# Nanobody design against a DUF2577 family protein

The target is a DUF2577 family protein from Bacillaceae.

Target sequence: MLQKRLHKEGGAISQLLQNIRQIGYNKVVDIEYGTVTSAQPELEVVLDTDSIPLDANDIVVAWQLGAHERITESGEVIRFRSALEVGDRVIVACMDQKQQWFLLDKVAD

Starting nanobody, numbered sequentially along its chain: EVQLVESGGGLVQAGESLRLSCAASGSTSGIHKMGWYRQPPGKQREGVAAISKSGRIYYAESVKGRFAISKANAKNTVYLQMNSLRPEDTAVYYCKVSEPYIGYWGQGTQVTVSS

Predicted complex (target, then binder):
């Protein structure tokens, strides 16, 4: 989140440089691999880089990976069960220096 | 929205013990997991131990049998008892508190284990 620039007095050059550094900060998104160690609804994913699991409350799961419904153009309802099974390899994004986690998809085999 | 204060770090000799504590304040009703990570010099931050709201406990293999995590629910405080410390346990130790889909990090406390 960008901080508003409210300071325009005293030590102006230093304050300006600090504001430029704050505005220039970008979120870094890292992509990591993990393994499903417990299926939904008690989802657990262990990243290759971390022994502490991400549980169902830690990680946002892409909609198509969970149980969902799709509607065809003719109006037919097709129901899908969760695609996540124990042992599955997954692609995970993390943001804000490992503060937020997103389970994006499974690794193709 | 959650503030974390770690304490208990310091300098000790190999084989000695330390106890870390981390107190969470602010809007703490959503906390579902509390834990400890560490960053050894020149290395990436790594998970050490965590305890969930339900009481499930996780440890890194390198600390199993030596470290014990516990919590005081009434105080929103998590503890890490570190026994049989080794020089390779030297790191900045960070408290992490998890709410749904977001984690908060403490400022870190230095633990130094001399040989």

Nothing here is measured in a lab: structures and outcomes alike are computed predictions.

## 1. Y58R + S98I + Y101D

Would you expect Y58R + S98I + Y101D to loosen the binder's hold on the target?

Result: Yes, the predicted hold loosens relative to the starting design, which remains the baseline.

In the baseline, binder Y58 in CDR2 hydrogen-bonds to target E44 and rests against P53. In CDR3, S98 grazes target D58, while Y101 lies against target N57, I59 and V60. The variant cannot be placed reliably, but aspartate seems a poor substitute for a ring on that partly hydrophobic patch.

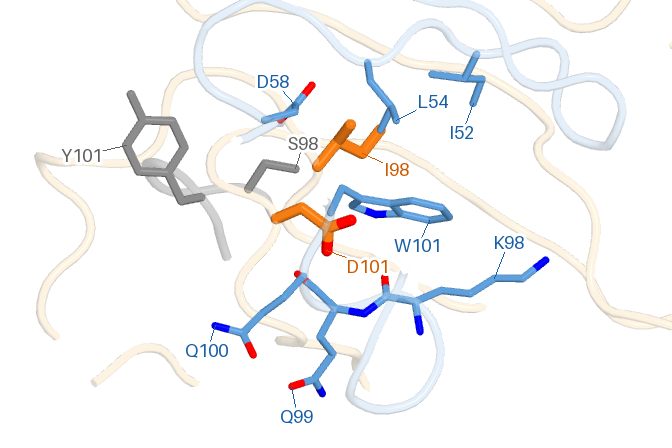
Y101D and S98I laid onto the earlier design's pose near target D58 and Q100, with old side chains gray, new ones orange and target residues blue. These views use one predicted model apiece and draw its polar contacts as dashes; the text counts only contacts that most of the models share.

## 2. Y58K + S98K + G103S

Is Y58K + S98K + G103S tolerated without loss of affinity?

Result: No, predicted affinity falls sharply.

Lysines might seem suited to target E44 and D58, yet no dependable complex emerges. Binder position 58 gives up its ring, and G103, a CDR3 residue skimming target Q99, gains a side chain. Their separate effects are unknown.

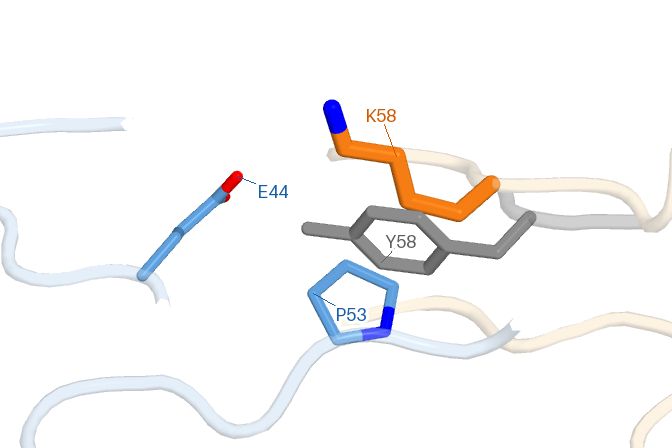
Y58K beside target E44 and P53.

## 3. H32V + K33R + P100S

Which binds more tightly, H32V + K33R + P100S or the baseline?

Result: The baseline, by a wide predicted margin.

In CDR1, binder H32 hydrogen-bonds to target D58 and touches N57. K33 forms salt bridges with target D55 and D58 and a hydrogen bond to the P53 backbone. Valine cannot make histidine's bond, arginine may fit differently despite its charge, and P100S may make CDR3 floppier. With the variant's position uncertain, these remain guesses.

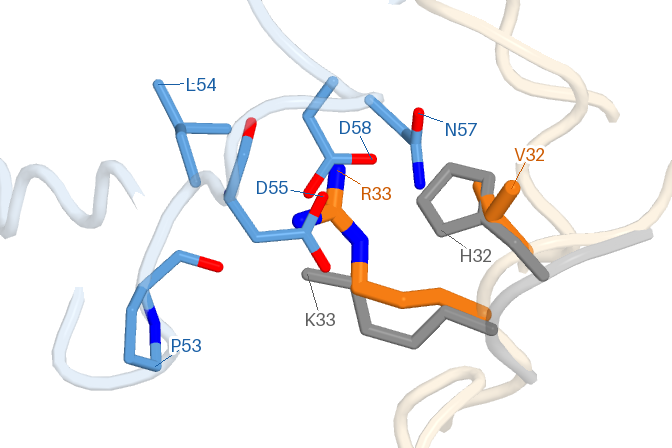
K33R and H32V laid onto the earlier design's pose near target P53, D55, N57 and D58.

## 4. P100F + Y101D

Does binding survive P100F + Y101D intact?

Result: No, it is predicted to weaken.

Binder D101 keeps the backbone-to-backbone hydrogen bond with target N57 and still touches V60, but loses the tyrosine's packing against N57 and I59. F100 only brushes the target. Binder S98 gains a hydrogen bond to target D58, apparently too little to compensate.

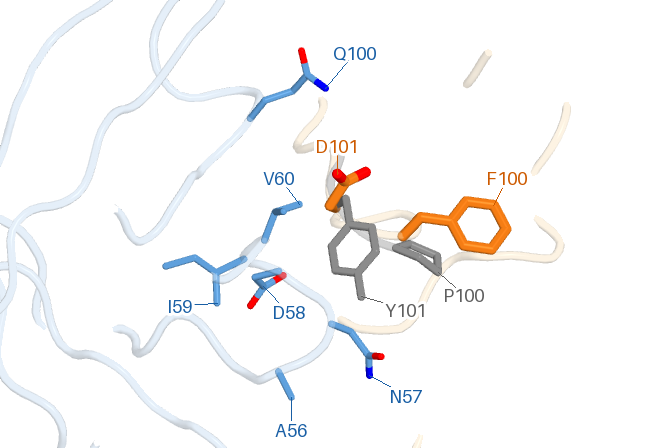
Y101D and P100F near target N57, I59 and V60.

## 5. H32K + I102R + G103S

Would you expect H32K + I102R + G103S to loosen the hold?

Result: Yes, the computed hold is looser.

The variant replaces binder H32, a partner of target D58, and I102, which leans against target Q100. Long, charged side chains may suit these places poorly, but G103S comes along too, and there is no trustworthy placement to inspect.

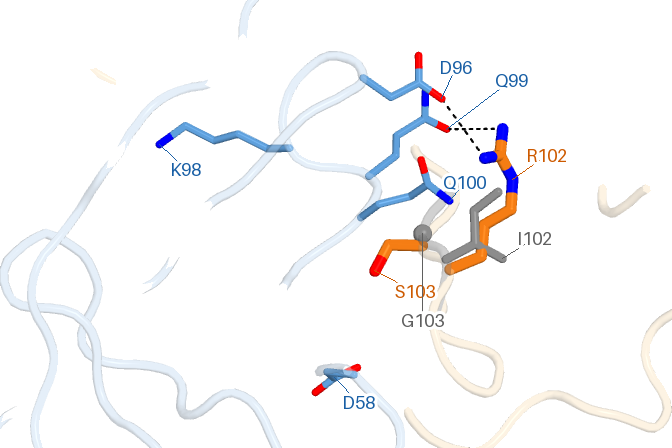
I102R and G103S near target K98, Q99 and Q100.

## 6. R56N + Y58H

Is R56N + Y58H tolerated without loss of affinity?

Result: Yes, predicted affinity is about the same, and the baseline stays.

CDR2 loses both R56's salt bridge and Y58's hydrogen bond to target E44. Binder N56 finds no lasting partner, but H58 hydrogen-bonds to the target's S51 backbone and nestles against I52 and P53. The E44 bonds therefore look dispensable, at least when other contacts replace them.

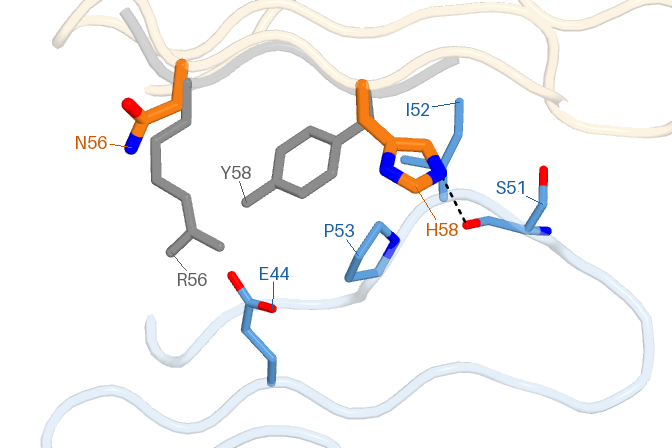
Y58H and R56N near target E44, S51, I52 and P53.

## 7. S98T + E99R

Which binds more tightly, S98T + E99R or the baseline?

Result: Neither; they look equivalent in the prediction, so the baseline is kept.

Binder T98 gains a hydrogen bond to target D58, while framework W105 loses contact with target Q99, and the two may cancel. Binder position 99 only grazes target N57, whichever charge it carries.

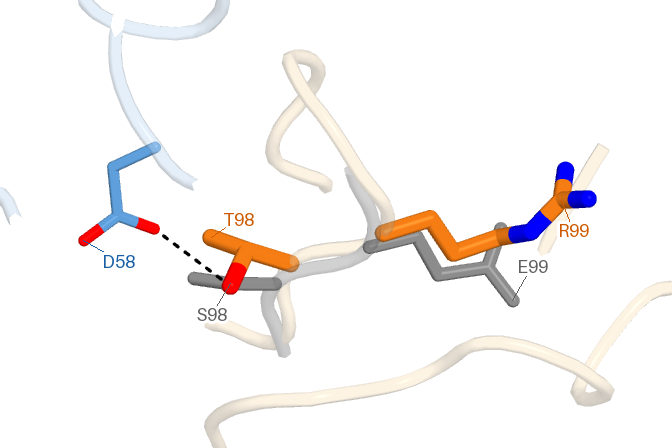
S98T and E99R beside target D58.

## 8. Y58N + Y101F

Does binding survive Y58N + Y101F intact?

Result: Yes, predicted binding holds level, and neither replacement is adopted.

Binder F101 reproduces the tyrosine's contacts with target N57, I59 and V60, suggesting that the ring matters more than its hydroxyl. Binder N58 drops the bond to target E44 but still touches P53.

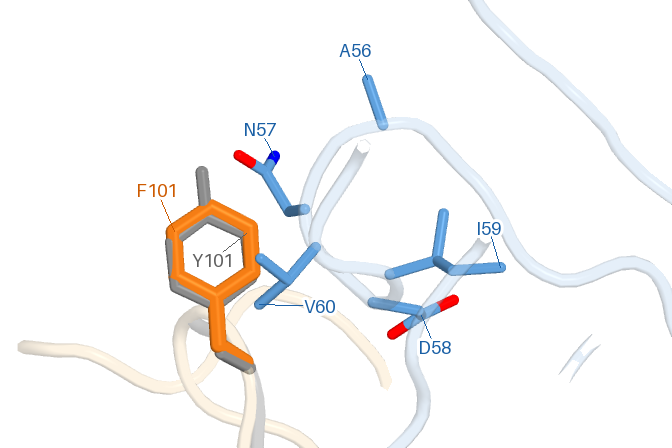
Y101F beside target N57, I59 and V60.

## 9. S98N + E99F

Would you expect S98N + E99F to loosen the hold?

Result: No, the predicted hold tightens, and this variant becomes the baseline.

Binder N98 hydrogen-bonds to target D58, which serine scarcely reached. F99, like the glutamate, only skims target N57, though removing a negative charge near an acidic loop may help. Neither replacement can be credited alone: variant 7 also bonded to D58 and removed that charge, without a net gain.

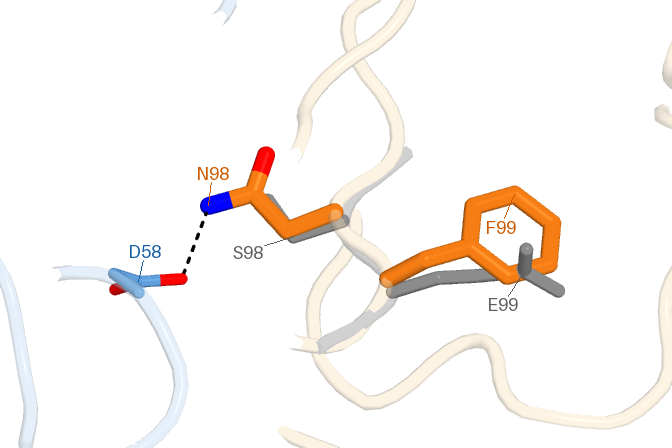
S98N and E99F beside target D58.

## 10. A50F + R56H + Y101L

Is A50F + R56H + Y101L tolerated without loss of affinity?

Result: No, much of the predicted affinity is lost.

Binder A50 in CDR2 sits against target I52, where phenylalanine may be too bulky. The variant also gives up R56's salt bridge and the aromatic ring at 101. No convincing complex is found, so the cause is unresolved.

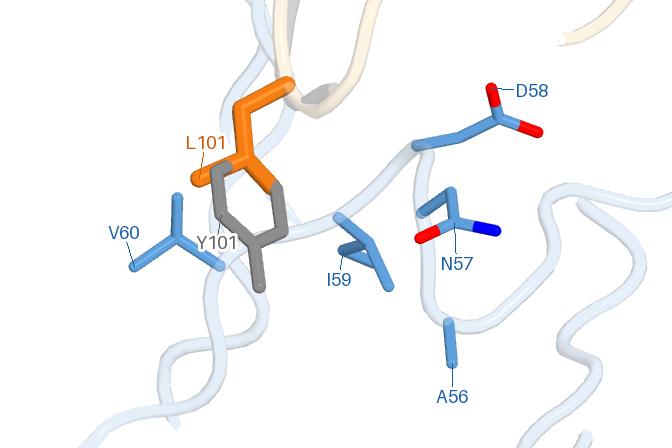
Y101L near target N57, I59 and V60.

## 11. Y101D + Y104R

Which binds more tightly, Y101D + Y104R or the baseline?

Result: The baseline is predicted to bind far more tightly.

As in variant 4, binder D101 retains the backbone bond and V60 contact but loses packing against target N57 and I59. It also brings negative charge near target D58. CDR3 position 104 only brushes target Q99 before and after, making Y101D the likelier, though unproven, cause.

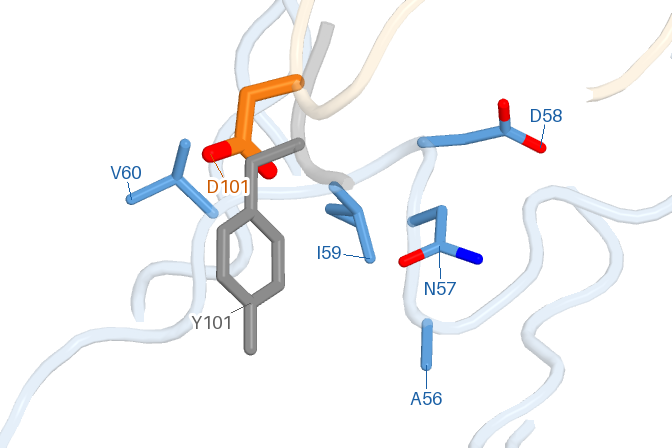
Y101D beside target N57, D58, I59 and V60.

## 12. F99S + Y104L

Does binding survive F99S + Y104L intact?

Result: No, modelled binding weakens.

Binder positions 99 and 104 stay at the fringes of target N57 and Q99 respectively, so contacts do not explain the loss. Perhaps one or both aromatic rings help shape CDR3.

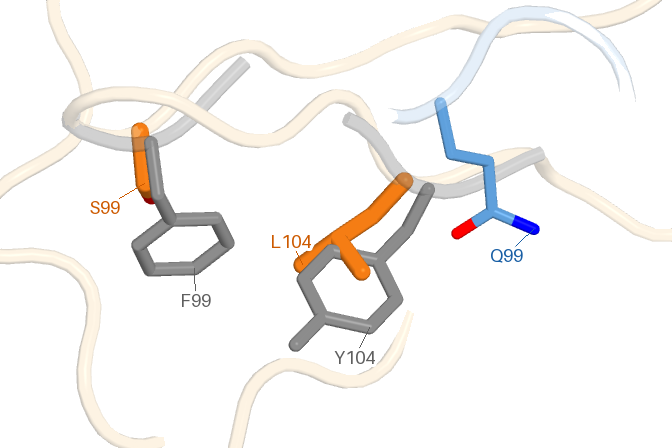
F99S and Y104L near target Q99.

## 13. R56W + Y104M

Would you expect R56W + Y104M to loosen the hold?

Result: Yes, the predicted hold loosens greatly.

Binder W56 trades the salt bridge with target E44 for contact with P53, and M104 loses its slight touch on target Q99. Since variant 6 tolerated losing that bridge, tryptophan's bulk or the removal of Y104 may matter more.

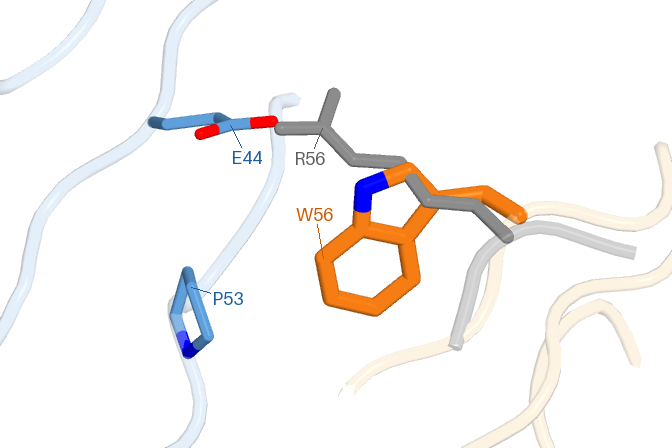
R56W beside target E44 and P53.

## 14. H32S + F99Y + Y101H

Is H32S + F99Y + Y101H tolerated without loss of affinity?

Result: No, computed affinity drops.

Binder S32 still touches target N57 but loses the bond to D58. H101 adds a hydrogen bond to the target's N57 backbone, yet of the tyrosine's packing keeps only V60. Y99 remains peripheral. The added bond apparently cannot offset these losses.

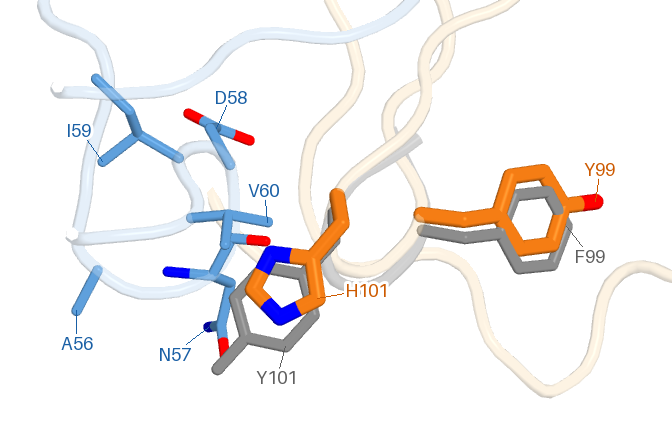
Y101H and F99Y near target N57, I59 and V60.

## 15. A50L + I102P

Which binds more tightly, A50L + I102P or the baseline?

Result: The baseline, and the predicted gap is large.

The variant has no reliable bound arrangement. Leucine may crowd target I52, which alanine already reaches. Proline replaces the binder side chain lying against target Q100 and could distort the neighbouring CDR3 backbone.

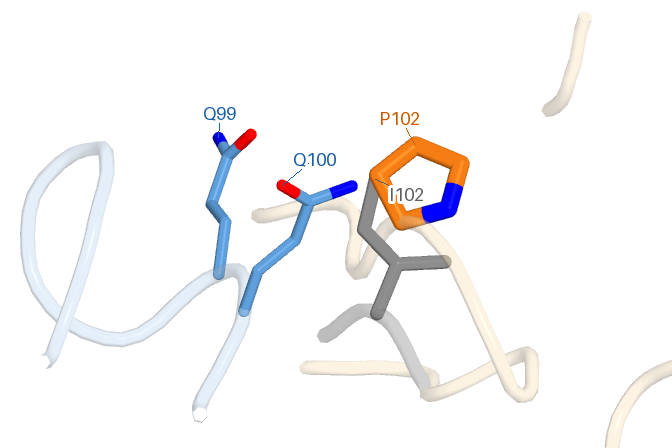
I102P near target Q99 and Q100.

## 16. S52T + S54T + G103H

Does binding survive S52T + S54T + G103H intact?

Result: Yes, and predicted binding improves greatly. All three replacements enter the baseline.

In the preceding baseline, binder G103 already hydrogen-bonds to target Q99 through its backbone. H103 preserves that bonding, adds a hydrogen bond to target D58, and fits against both residues. Framework W105 also gains a hydrogen bond to the target's K98 backbone. CDR2 positions 52 and 54 make no persistent target contact before or after, so histidine is the probable contributor, although it is not tested alone.

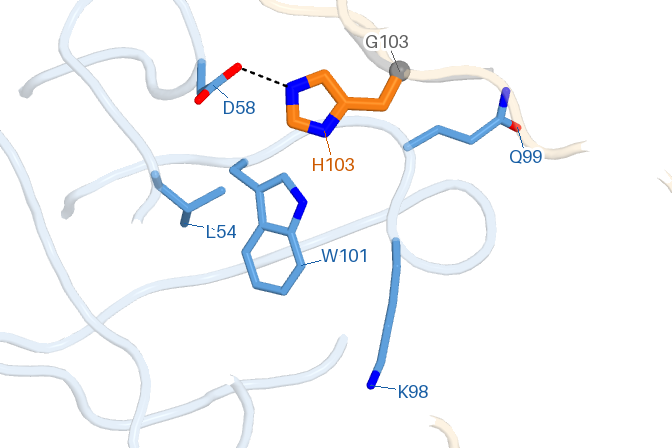
G103H near target D58, K98 and Q99.

## 17. Y58H + Y101F

Would you expect Y58H + Y101F to loosen the hold?

Result: No, the predicted hold is essentially unchanged, and the baseline stands.

Binder H58 lets go of target E44 but stays against P53. F101 keeps the tyrosine's contacts and also touches target D58. Again, the E44 bond and the hydroxyl at 101 appear optional.

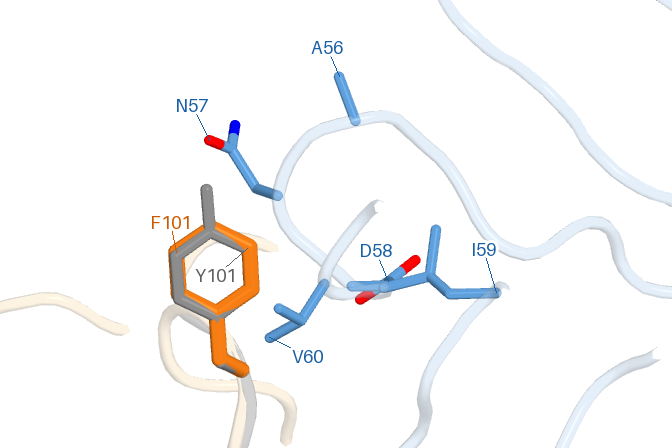
Y101F beside target N57, D58, I59 and V60.

## 18. K33N + F99Y + Y101D

Is K33N + F99Y + Y101D tolerated without loss of affinity?

Result: No, predicted affinity falls steeply.

Neutral asparagine cannot make binder K33's salt bridges to target D55 and D58, and aspartate again replaces the ring at 101. Either seems costlier than the peripheral F99Y, but the complex is too uncertain to tell.

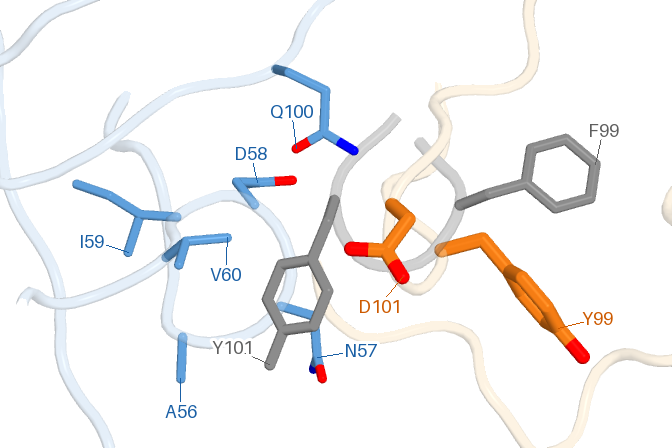
Y101D and F99Y near target N57, I59 and V60.

## The final design

The best design is variant 16, carrying S52T + S54T + S98N + E99F + G103H. It is predicted to bind far better than the start, with a confidently modelled interface.

Final sequence: EVQLVESGGGLVQAGESLRLSCAASGSTSGIHKMGWYRQPPGKQREGVAAITKTGRIYYAESVKGRFAISKANAKNTVYLQMNSLRPEDTAVYYCKVNFPYIHYWGQGTQVTVSS

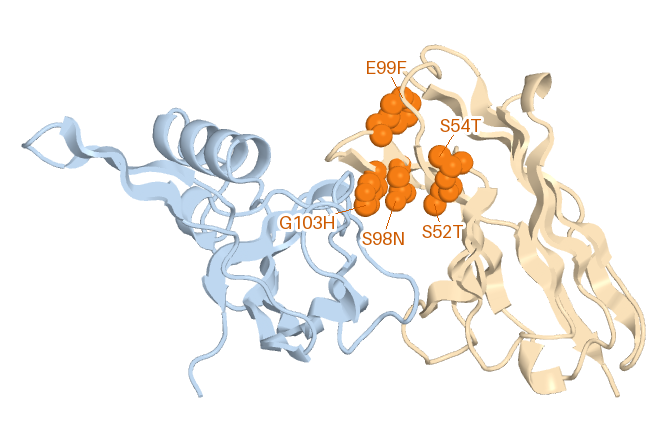
The whole final complex, with the target pale blue, the binder pale orange and side chains that differ from the start as orange spheres.

## What this target wants from a binder

The predictions favor surrounding target D58 with polar partners: hydrogen bonds from binder H32, N98 and H103, and a salt bridge from K33, which also reaches target D55.

They favor tyrosine or phenylalanine at binder 101, covering target N57, I59 and V60. Nearby, binder I102 lies against target Q100, H103 pairs its backbone with target Q99, and W105 bonds to the target's K98 backbone. Framework Y37 engages target D50 and I52, though it is never varied.

CDR2 offers some freedom. Binder 58 accepts tyrosine, histidine or asparagine, each touching target P53, and the bonds to target E44 appear optional.

The predictions argue against aspartate at binder 101, bulky residues at 50, long positive side chains at 58, and replacing H32, K33, I102 or Y104. Each of these warnings comes from combined replacements, so none establishes the cost of a single change.